# Mutating an antibody Fv against the toxin CcdB

A tryptophan stands out at this site on the toxin CcdB from Sphingomonadales. It lies on a strand among hydrophobic residues, with acidic side chains elsewhere in the site.

Target sequence: MARFDYYAMPDGSGFWVDCQTELMEHYATRFVAPLVPSEDAPKPSATPLNPRFEIAGRDYELLTQFAGTIPVSELGRPVGTLESQRYAIINALDFLISGV

Starting Fv: VH: QVQLVQSGAEVKKPGASVKVSCKASGYSFTGYALHWVRQAPGQGLEWMGEIFPAMDLTNYNEKFNTRVTMTRDTSTSTVYMELSSLRSEDTAVYYCVLLQLLESGELVSYWGQGTTVTVSS VL: DIQLTQSPSFLSASVGDRVTITCSASTSISKLEWYQQKPGKAPKLLIYTVSNLASGVPSRFSGSGSGTEFTLTISSLQPEDFATYYCHQHTFLGATFGQGTKLEIK

Structure prediction before any mutation:
């Protein structure tokens, strides 16, 4: 379990992206944001709030405004990671919290 | 074995409220959204909304948004749907529903047994 | 809000017929389900993700489509197939059912 790993949602509607620092890895919950197929995302999208990522040839959109906590026990094995894209995710979270 | 067991039938007068429960078992309760779907006599299926128990996050069909409230009790693995300001057209069977994507890639739906709500003067 | 419109609303057919039911979405969608419902029973999932058969569903059922237009086909209608059929979509933001297609025996 590492920051920016993503996990399949149980109903197949998208992924949970782990946004929580490894410094707080001992906590029973992780702070996550939903990552959904771009065609399923609400319109219009807002930059930098809703960054887009390509995963296995498909476009996904991070719904930062729907972020929240989920118990670690509800996250399965990670499907992959967005570590290489971390600054887009950090900027989206900063925008949500601070407006900048 | 996933099970969704709903509370019993209700008879209500117009203007009242009804609260239907759905007790879930056989899976990790907080990890799945539970949906509410209703069906009036002779009519089609109507999605009312959903709740994500882990986050207490709800999404409601706009048609019901001012009248529906969905809540959960994680200690009893139960979700609730409350519909207020009842009208005769709210007479329906109300289902709780769970969608599960299996590791095989198959999607499975589980439906509660349904709760009949009758609104009559 | 995504809206799903089914056509036809009613369909009368004979055992052995090939039947096709269509579902039109108000916007492009990535996934679509088909449900079968018999009187007095909860709906049963037939097709998931446009074209995949659920477990235990006979191979005479098939789904196809993309974008905004989707179809359910029954290649050779059987007596047990007389039911109401619904298309359905779900996303993280919610779900929608079509209005239904009642399939009757001729």
């Amino acid at each position: 379990m590492a920051r920016f790993d993503y996990y399949a949602m149980p109903d197949g509607s998208g992924f949970w992206v782990d946004c929580q620092t490894e410094l707080m890895e001992h906590y029973a919950t992780r702070f996550v944001a939903p990552l959904v197929p771009s065609e399923d995302a609400p319109k219009p999208s807002a930059t930098p709030l809703n960054p887009r990522f390509e995963i296995a040839g498909r476009d996904y959109e991070l719904l930062t405004q729907f972020a929240g906590t989920i118990p670690v026990s509800e996250l399965g094995r990670p499907v992959g990671t967005l570590e290489s894209q971390r600054y887009a995710i950090i900027n989206a979270l900063d925008f949500l919290i601070s407006g900048v | 074995q996933v099970q969704l067991v709903q509370s019993g039938a209700e008879v209500k007068k117009p203007g009242a409220s009804v609260k239907v429960s759905c007790k879930a078992s056989g899976y990790s309760f907080t990890g799945y959204a539970l949906h509410w779907v209703r069906q009036a006599p002779g009519q089609g299926l109507e999605w009312m909304g959903e709740i994500f128990p882990a986050m207490d996050l709800t999404n409601y069909n706009e048609k019901f948004n001012t009248r529906v409230t969905m809540t959960r009790d994680t200690s009893t693995s139960t979700v609730y749907m409350e519909l207020s300001s009842l009208r005769s057209e709210d007479t329906a069977v109300y289902y709780c529903v769970l969608l599960q994507l299996l590791e095989s890639g198959e999607l499975v739906s589980y439906w509660g047994q349904g709760t009949t709500v009758t609104v009559s003067s | 809000d995504i809206q799903l419109t089914q056509s036809p609303s009613f369909l009368s057919a004979s055992v052995g017929d090939r039947v096709t039911i269509t579902c039109s979405a108000s916007t492009s969608i990535s996934k679509l389900e088909w449900y079968q419902q018999k009187p007095g029973k909860a709906p049963k999932l037939l097709i998931y993700t446009v074209s995949n058969l659920a477990s235990g569903v006979p191979s005479r059922f098939s789904g196809s489509g993309s974008g905004t237009e989707f179809t359910l086909t029954i290649s050779s209608l059987q007596p047990e197939d007389f039911a109401t059929y619904y298309c359905h979509q779900h996303t993280f933001l919610g779900a929608t059912f079509g209005q239904g297609t009642k399939l009757e025996i001729k």

All structures and outcomes here are predictions from a model, and none has been checked by experiment. HC and LC mark the binder's heavy and light chains, each numbered sequentially; residues without a chain label belong to the target.

At the start, HC Met55 and LC Phe92 both meet Trp16. CDR-H1 hydrogen-bonds to Glu74, CDR-H3 follows the loop from Pro10 to Gly12, and CDR-L1 lies near Glu39. Each step mutates the incumbent, the best design so far.

## Step 1: LC Ser28Asn

LC Ser28, in CDR-L1, only grazes Glu39. Predicted binding for the asparagine variant is level with the incumbent, which stays. The new amide makes equally little contact, probably because the position lies at the rim of the interface.

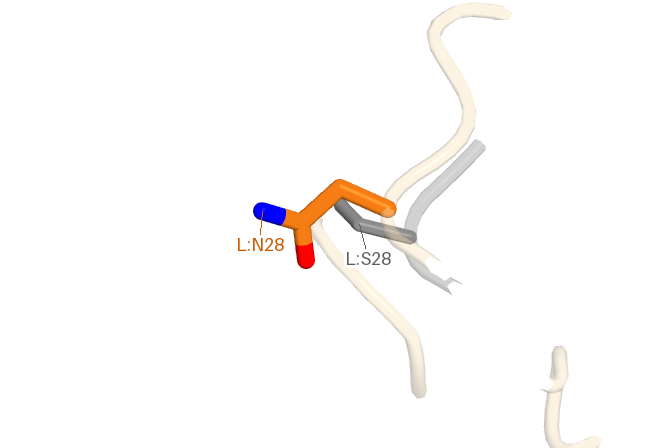
LC Ser28Asn, with the old side chain gray and the new one orange; target residues, blue in close-ups, are too distant to be drawn here. These views use one predicted model apiece and draw its polar contacts as dashes; the text goes by what most predictions agree on, which may be fewer bonds.

## Step 2: HC Tyr32Asn + LC Ser30Arg

HC Tyr32, in CDR-H1, rests against Pro10, and LC Ser30, in CDR-L1, against Glu39. As I read the prediction, the pair is a gain for binding, and both mutations enter the incumbent.

HC Asn32 keeps the Pro10 contact. LC Arg30 lies along Glu39 and forms a salt bridge with it, though it also presses against the like-charged Arg58. The salt bridge is a plausible source of the gain, but neither mutation is tested alone.

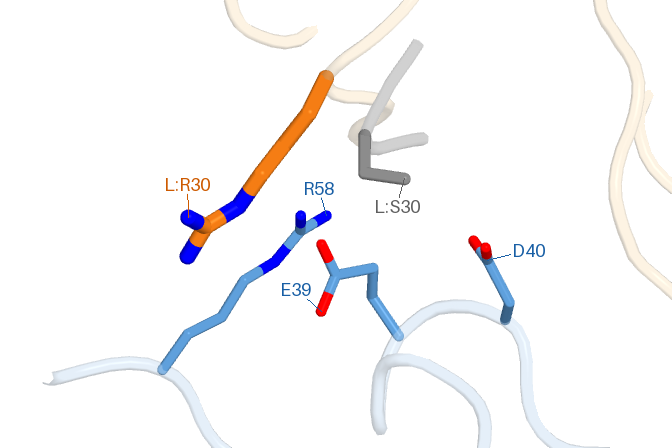
LC Ser30Arg with target residues Glu39, Asp40 and Arg58.

## Step 3: HC Leu99Gly

HC Leu99, in CDR-H3, has only glancing contact with Pro10 and Asp11. Glycine here is predicted to be detrimental to binding, so leucine stays. The same faint contacts persist and do not explain the loss. Removing the side chain may loosen the loop or leave a cavity within the Fv.

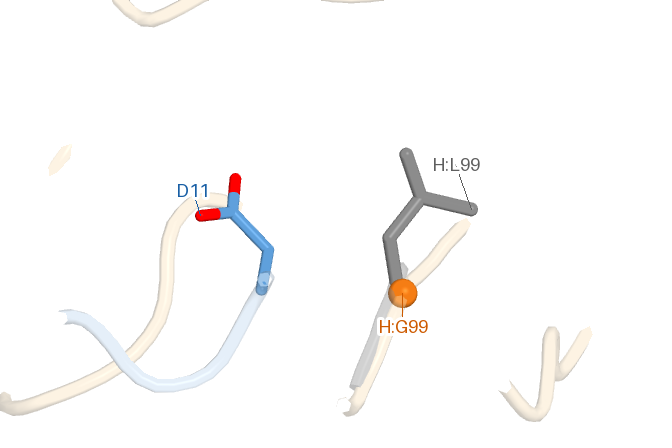
HC Leu99Gly with target Asp11.

## Step 4: LC Ile29Arg

LC Ile29, in CDR-L1, makes no consistent contact with the target. Computed binding for the arginine variant shows a gain, and it becomes the incumbent. LC Arg29 hydrogen-bonds to the Glu39 backbone and forms a salt bridge with Asp40. Its length and positive charge seem to suit an acidic patch that isoleucine leaves unengaged.

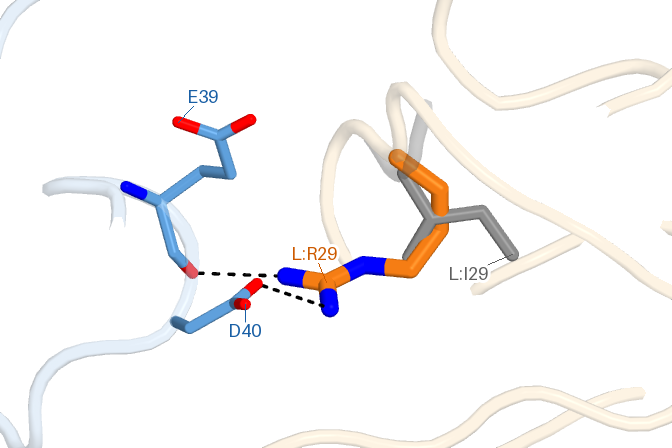
LC Ile29Arg with target Glu39 and Asp40.

## Step 5: LC Lys31Arg

LC Lys31, also in CDR-L1, donates a hydrogen bond to the Gly12 backbone. I take the change to arginine as a non-event for predicted binding, and lysine is retained. Arginine makes the same bond, so the larger charged group apparently has nothing to add.

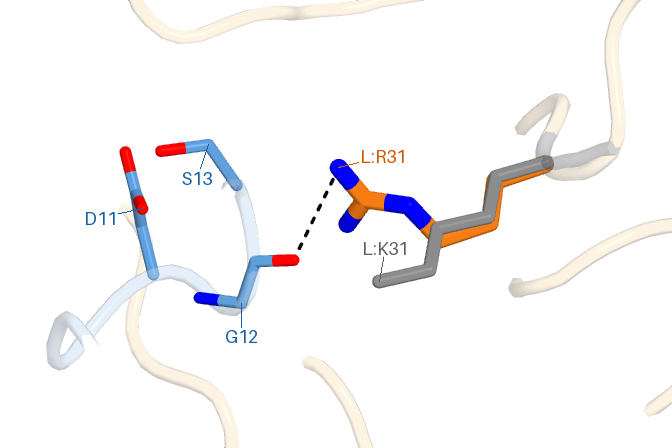
LC Lys31Arg with target Asp11, Gly12 and Ser13.

## Step 6: LC Phe92Thr

LC Phe92, in CDR-L3, nestles among Met9, Trp16, Pro34, Val36 and Phe66. Threonine is predicted to be severely detrimental to binding and is dropped. The variant cannot be placed reliably on the target, so its contacts are unknown. A small polar side chain probably cannot cover the hydrophobic surface that the ring buries.

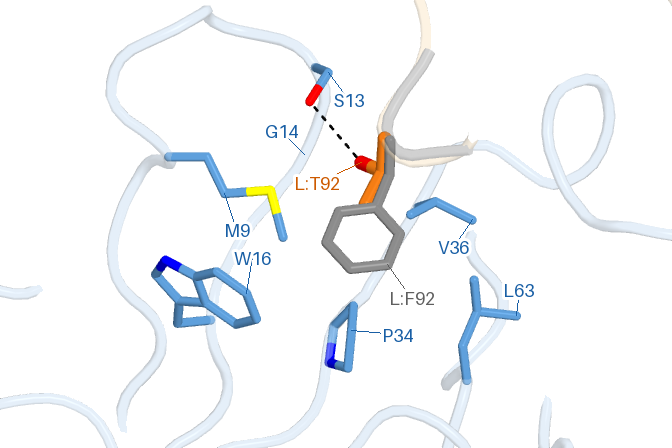
LC Phe92Thr with target residues including Met9, Trp16, Pro34, Val36 and Leu63.

## Step 7: LC Ser28Asp

LC Ser28 sits just within reach of Glu39. With aspartate there, modelled binding comes out about even, and the incumbent stands. The faint Glu39 contact remains, while LC His90 stops resting against Asp11. An added negative charge might repel Glu39, but the position seems too peripheral for that to matter.

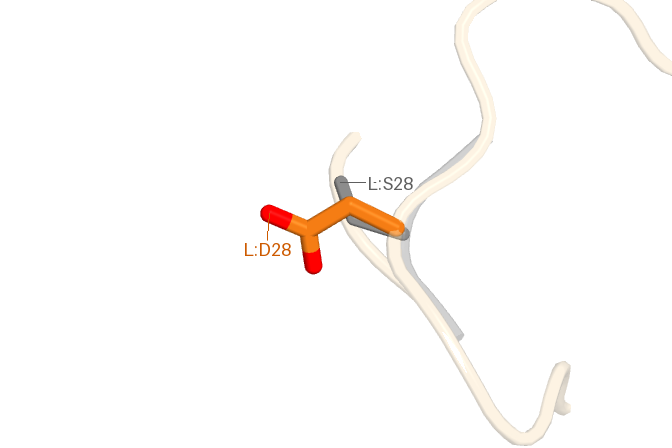
LC Ser28Asp, with no target residue near enough to draw.

## Step 8: LC Arg29Ala

LC Arg29 holds the Glu39 backbone and pairs with Asp40. The way I see it, alanine is a loss for predicted binding, so arginine stays. LC Ala29 has no lasting contact with the target. Isoleucine and alanine both fall short here, which supports the idea that arginine's polar interactions supply the benefit.

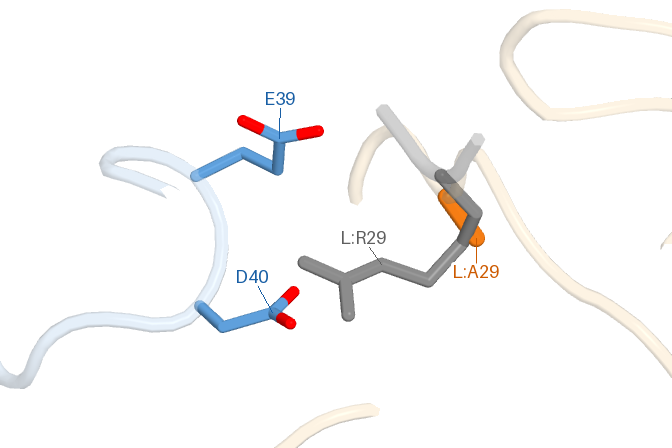
LC Arg29Ala with target Glu39 and Asp40.

## Step 9: HC Ser28Asp + LC Phe92Leu

HC Ser28, in CDR-H1, hydrogen-bonds to Glu74, and LC Phe92 occupies the hydrophobic patch around Trp16. Together the mutations are predicted to be highly detrimental to binding, and neither is kept.

No trustworthy arrangement of the complex emerges. Leucine may fill the patch less well than a flat ring, and aspartate may repel Glu74. Step 6 makes the missing ring a natural suspect, but the two effects cannot be separated.

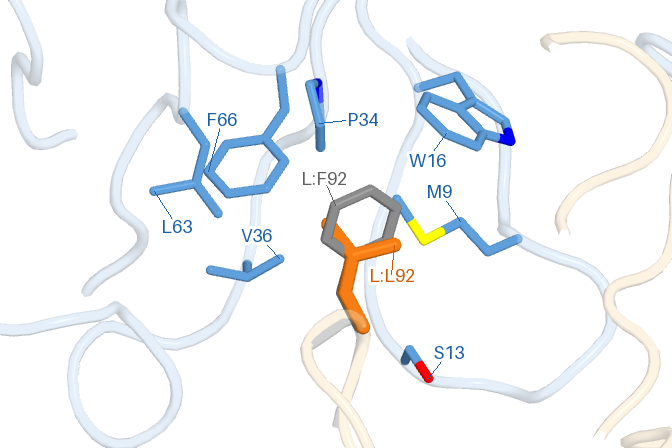
LC Phe92Leu with target residues including Met9, Trp16, Pro34, Val36 and Phe66.

## Step 10: HC Gly31Ala

HC Gly31, in CDR-H1, bonds to Glu74 through its backbone. For the alanine variant, the computed result is binding on a par with the incumbent, which keeps glycine.

Alanine preserves the hydrogen bond and also leans on Glu74. Elsewhere, HC Thr30 gains a backbone hydrogen bond to Glu74, HC Phe52 meets Trp16 and HC Ala54 meets Ile70, while HC Leu101 loses touch with Asp11. Added contacts evidently need not bring a net gain.

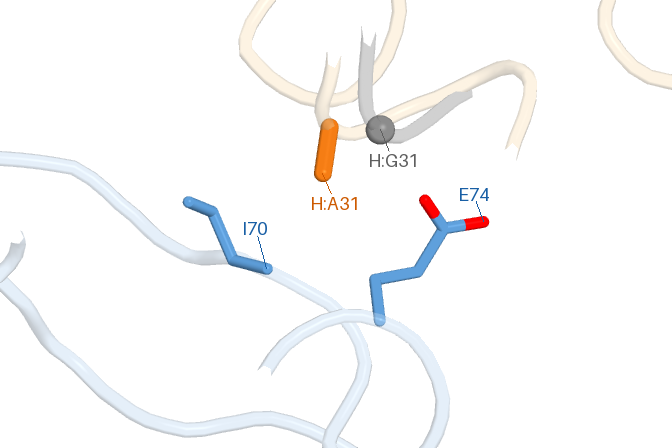
HC Gly31Ala with target Ile70 and Glu74.

## Step 11: HC Asn32Tyr + HC Leu57Phe

HC Asn32, here returned to its starting tyrosine, touches Pro10; HC Leu57, in CDR-H2, lies against Phe66. I read the pair as a loss for modelled binding, and the incumbent is unchanged.

Both new rings keep their predecessors' partners. LC His90 no longer rests against Asp11, but that also happens without penalty in step 7, so the contacts leave the loss unexplained. Either larger side chain could be responsible.

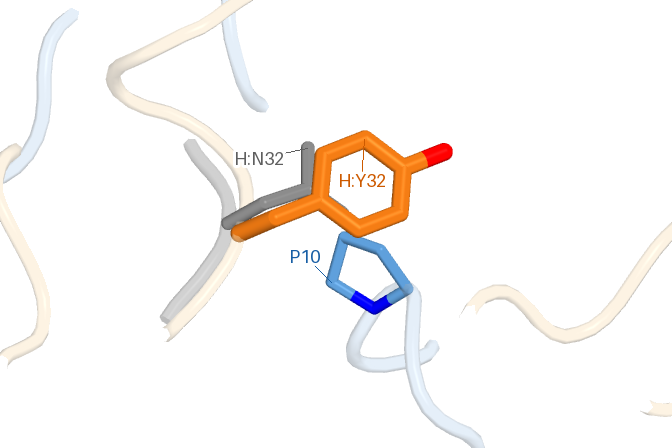
HC Asn32Tyr with target Pro10.

## Step 12: LC Ser28Thr

LC Ser28 still just brushes Glu39. Threonine is predicted to be neutral for binding and is not adopted. Its contact is equally slight, suggesting that the extra methyl group finds nothing useful to cover.

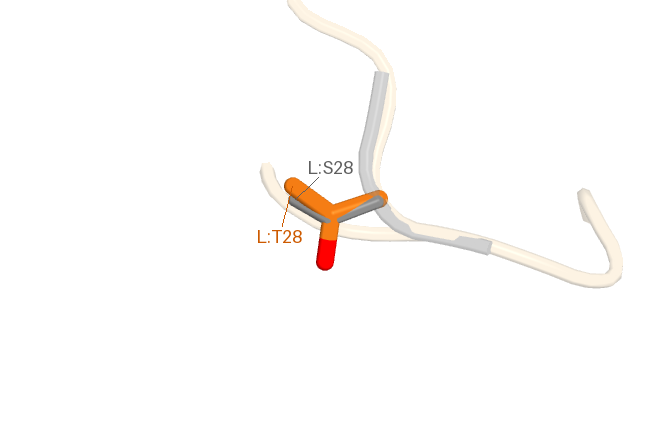
LC Ser28Thr, with no target residue within drawing distance.

## Step 13: HC Ser28Met + LC Ser28Tyr

HC Ser28 hydrogen-bonds to Glu74, while LC Ser28 skims Glu39. Predicted binding for the double variant roughly matches the incumbent, so both serines stay.

Methionine trades the hydrogen bond for packing against Glu74, and tyrosine settles against Glu39. HC Phe52 and HC Ala54 again pick up Trp16 and Ile70, respectively. The hydrogen bond may be dispensable, or the new packing may offset its loss.

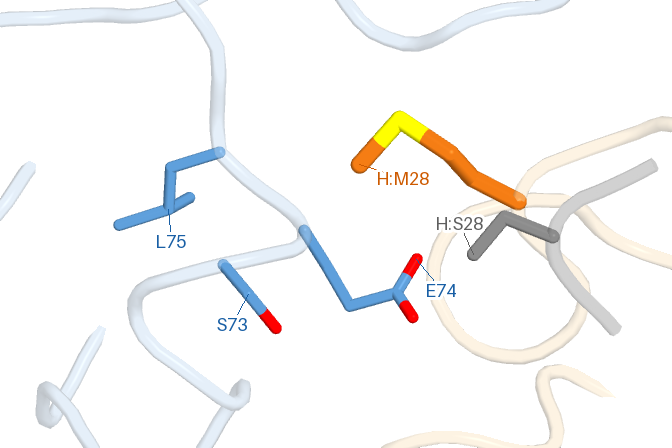
HC Ser28Met with target Ser73, Glu74 and Leu75.

## Step 14: HC Leu101Asn + LC Ser28Ile

HC Leu101, in CDR-H3, shares a backbone-to-backbone hydrogen bond with Pro10 and lies against Asp11 and Gly12. LC Ser28 hardly reaches Glu39. To my eye, the pair makes little difference to predicted binding, and the incumbent remains.

HC Asn101 keeps the hydrogen bond but gives up the packing, and LC Ile28 stays marginal. The useful interaction at this CDR-H3 position may therefore be the backbone's, which either residue can provide.

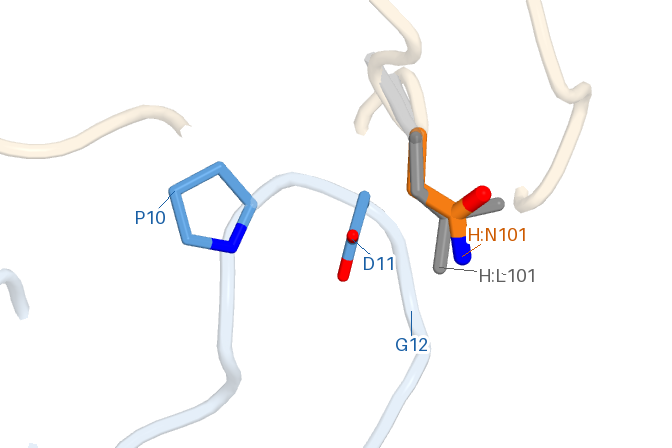
HC Leu101Asn with target Pro10, Asp11 and Gly12.

## Step 15: HC Ala33Phe

HC Ala33, in CDR-H1, has no regular partner on the target. Phenylalanine is predicted to be beneficial for binding and joins the incumbent.

The ring itself only brushes Asp11. However, HC Phe52 in CDR-H2 now lies against both Trp16 and Ile70, while HC Leu101 loses its Asp11 contact. The added bulk may act indirectly by positioning HC Phe52. This is tentative, since that residue also reaches Trp16 in steps 10 and 13 without a gain.

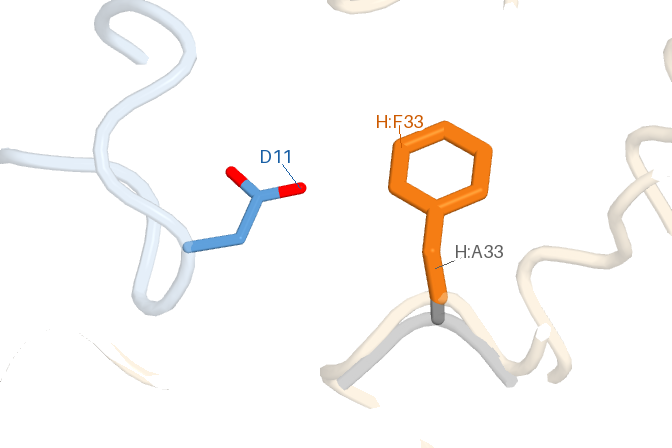
HC Ala33Phe with target Asp11.

## The resulting design: HC Tyr32Asn + HC Ala33Phe + LC Ile29Arg + LC Ser30Arg

The best design overall carries the mutations from steps 2, 4 and 15. It is predicted to bind far better than the starting Fv, and its interface is modelled with confidence.

Final Fv: VH: QVQLVQSGAEVKKPGASVKVSCKASGYSFTGNFLHWVRQAPGQGLEWMGEIFPAMDLTNYNEKFNTRVTMTRDTSTSTVYMELSSLRSEDTAVYYCVLLQLLESGELVSYWGQGTTVTVSS VL: DIQLTQSPSFLSASVGDRVTITCSASTSRRKLEWYQQKPGKAPKLLIYTVSNLASGVPSRFSGSGSGTEFTLTISSLQPEDFATYYCHQHTFLGATFGQGTKLEIK

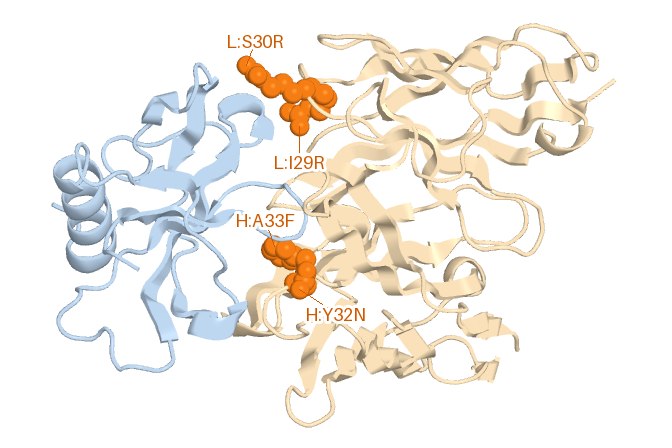
The whole final complex, with the target pale blue, the binder pale orange and side chains that differ from the start as orange spheres.

## What CcdB wants from a binder

The predictions favor an aromatic anchor, LC Phe92, in the hydrophobic patch around Trp16. HC Phe52, HC Met55, HC Leu57 and LC Leu93 extend the nonpolar contact across Trp16, Phe66 and Ile70.

At Glu39 and Asp40, they favor long, positive side chains. The case is clearest for LC Arg29, whereas LC Arg30 is supported only together with HC Asn32. Hydrophobic bulk is also favored at HC Phe33 and HC Leu99, perhaps to shape the binding loops. Hydrogen bonds from CDR-H1 to Glu74, and from HC Leu101, LC His90 and LC Lys31 to the backbone of Pro10 through Gly12, complete the modelled interface.

No replacement tried for LC Ser28 offers a predicted gain. The predictions argue against shrinking LC Arg29 or HC Leu99, against combining HC Tyr32 with HC Phe57, and most strongly against giving up the ring of LC Phe92.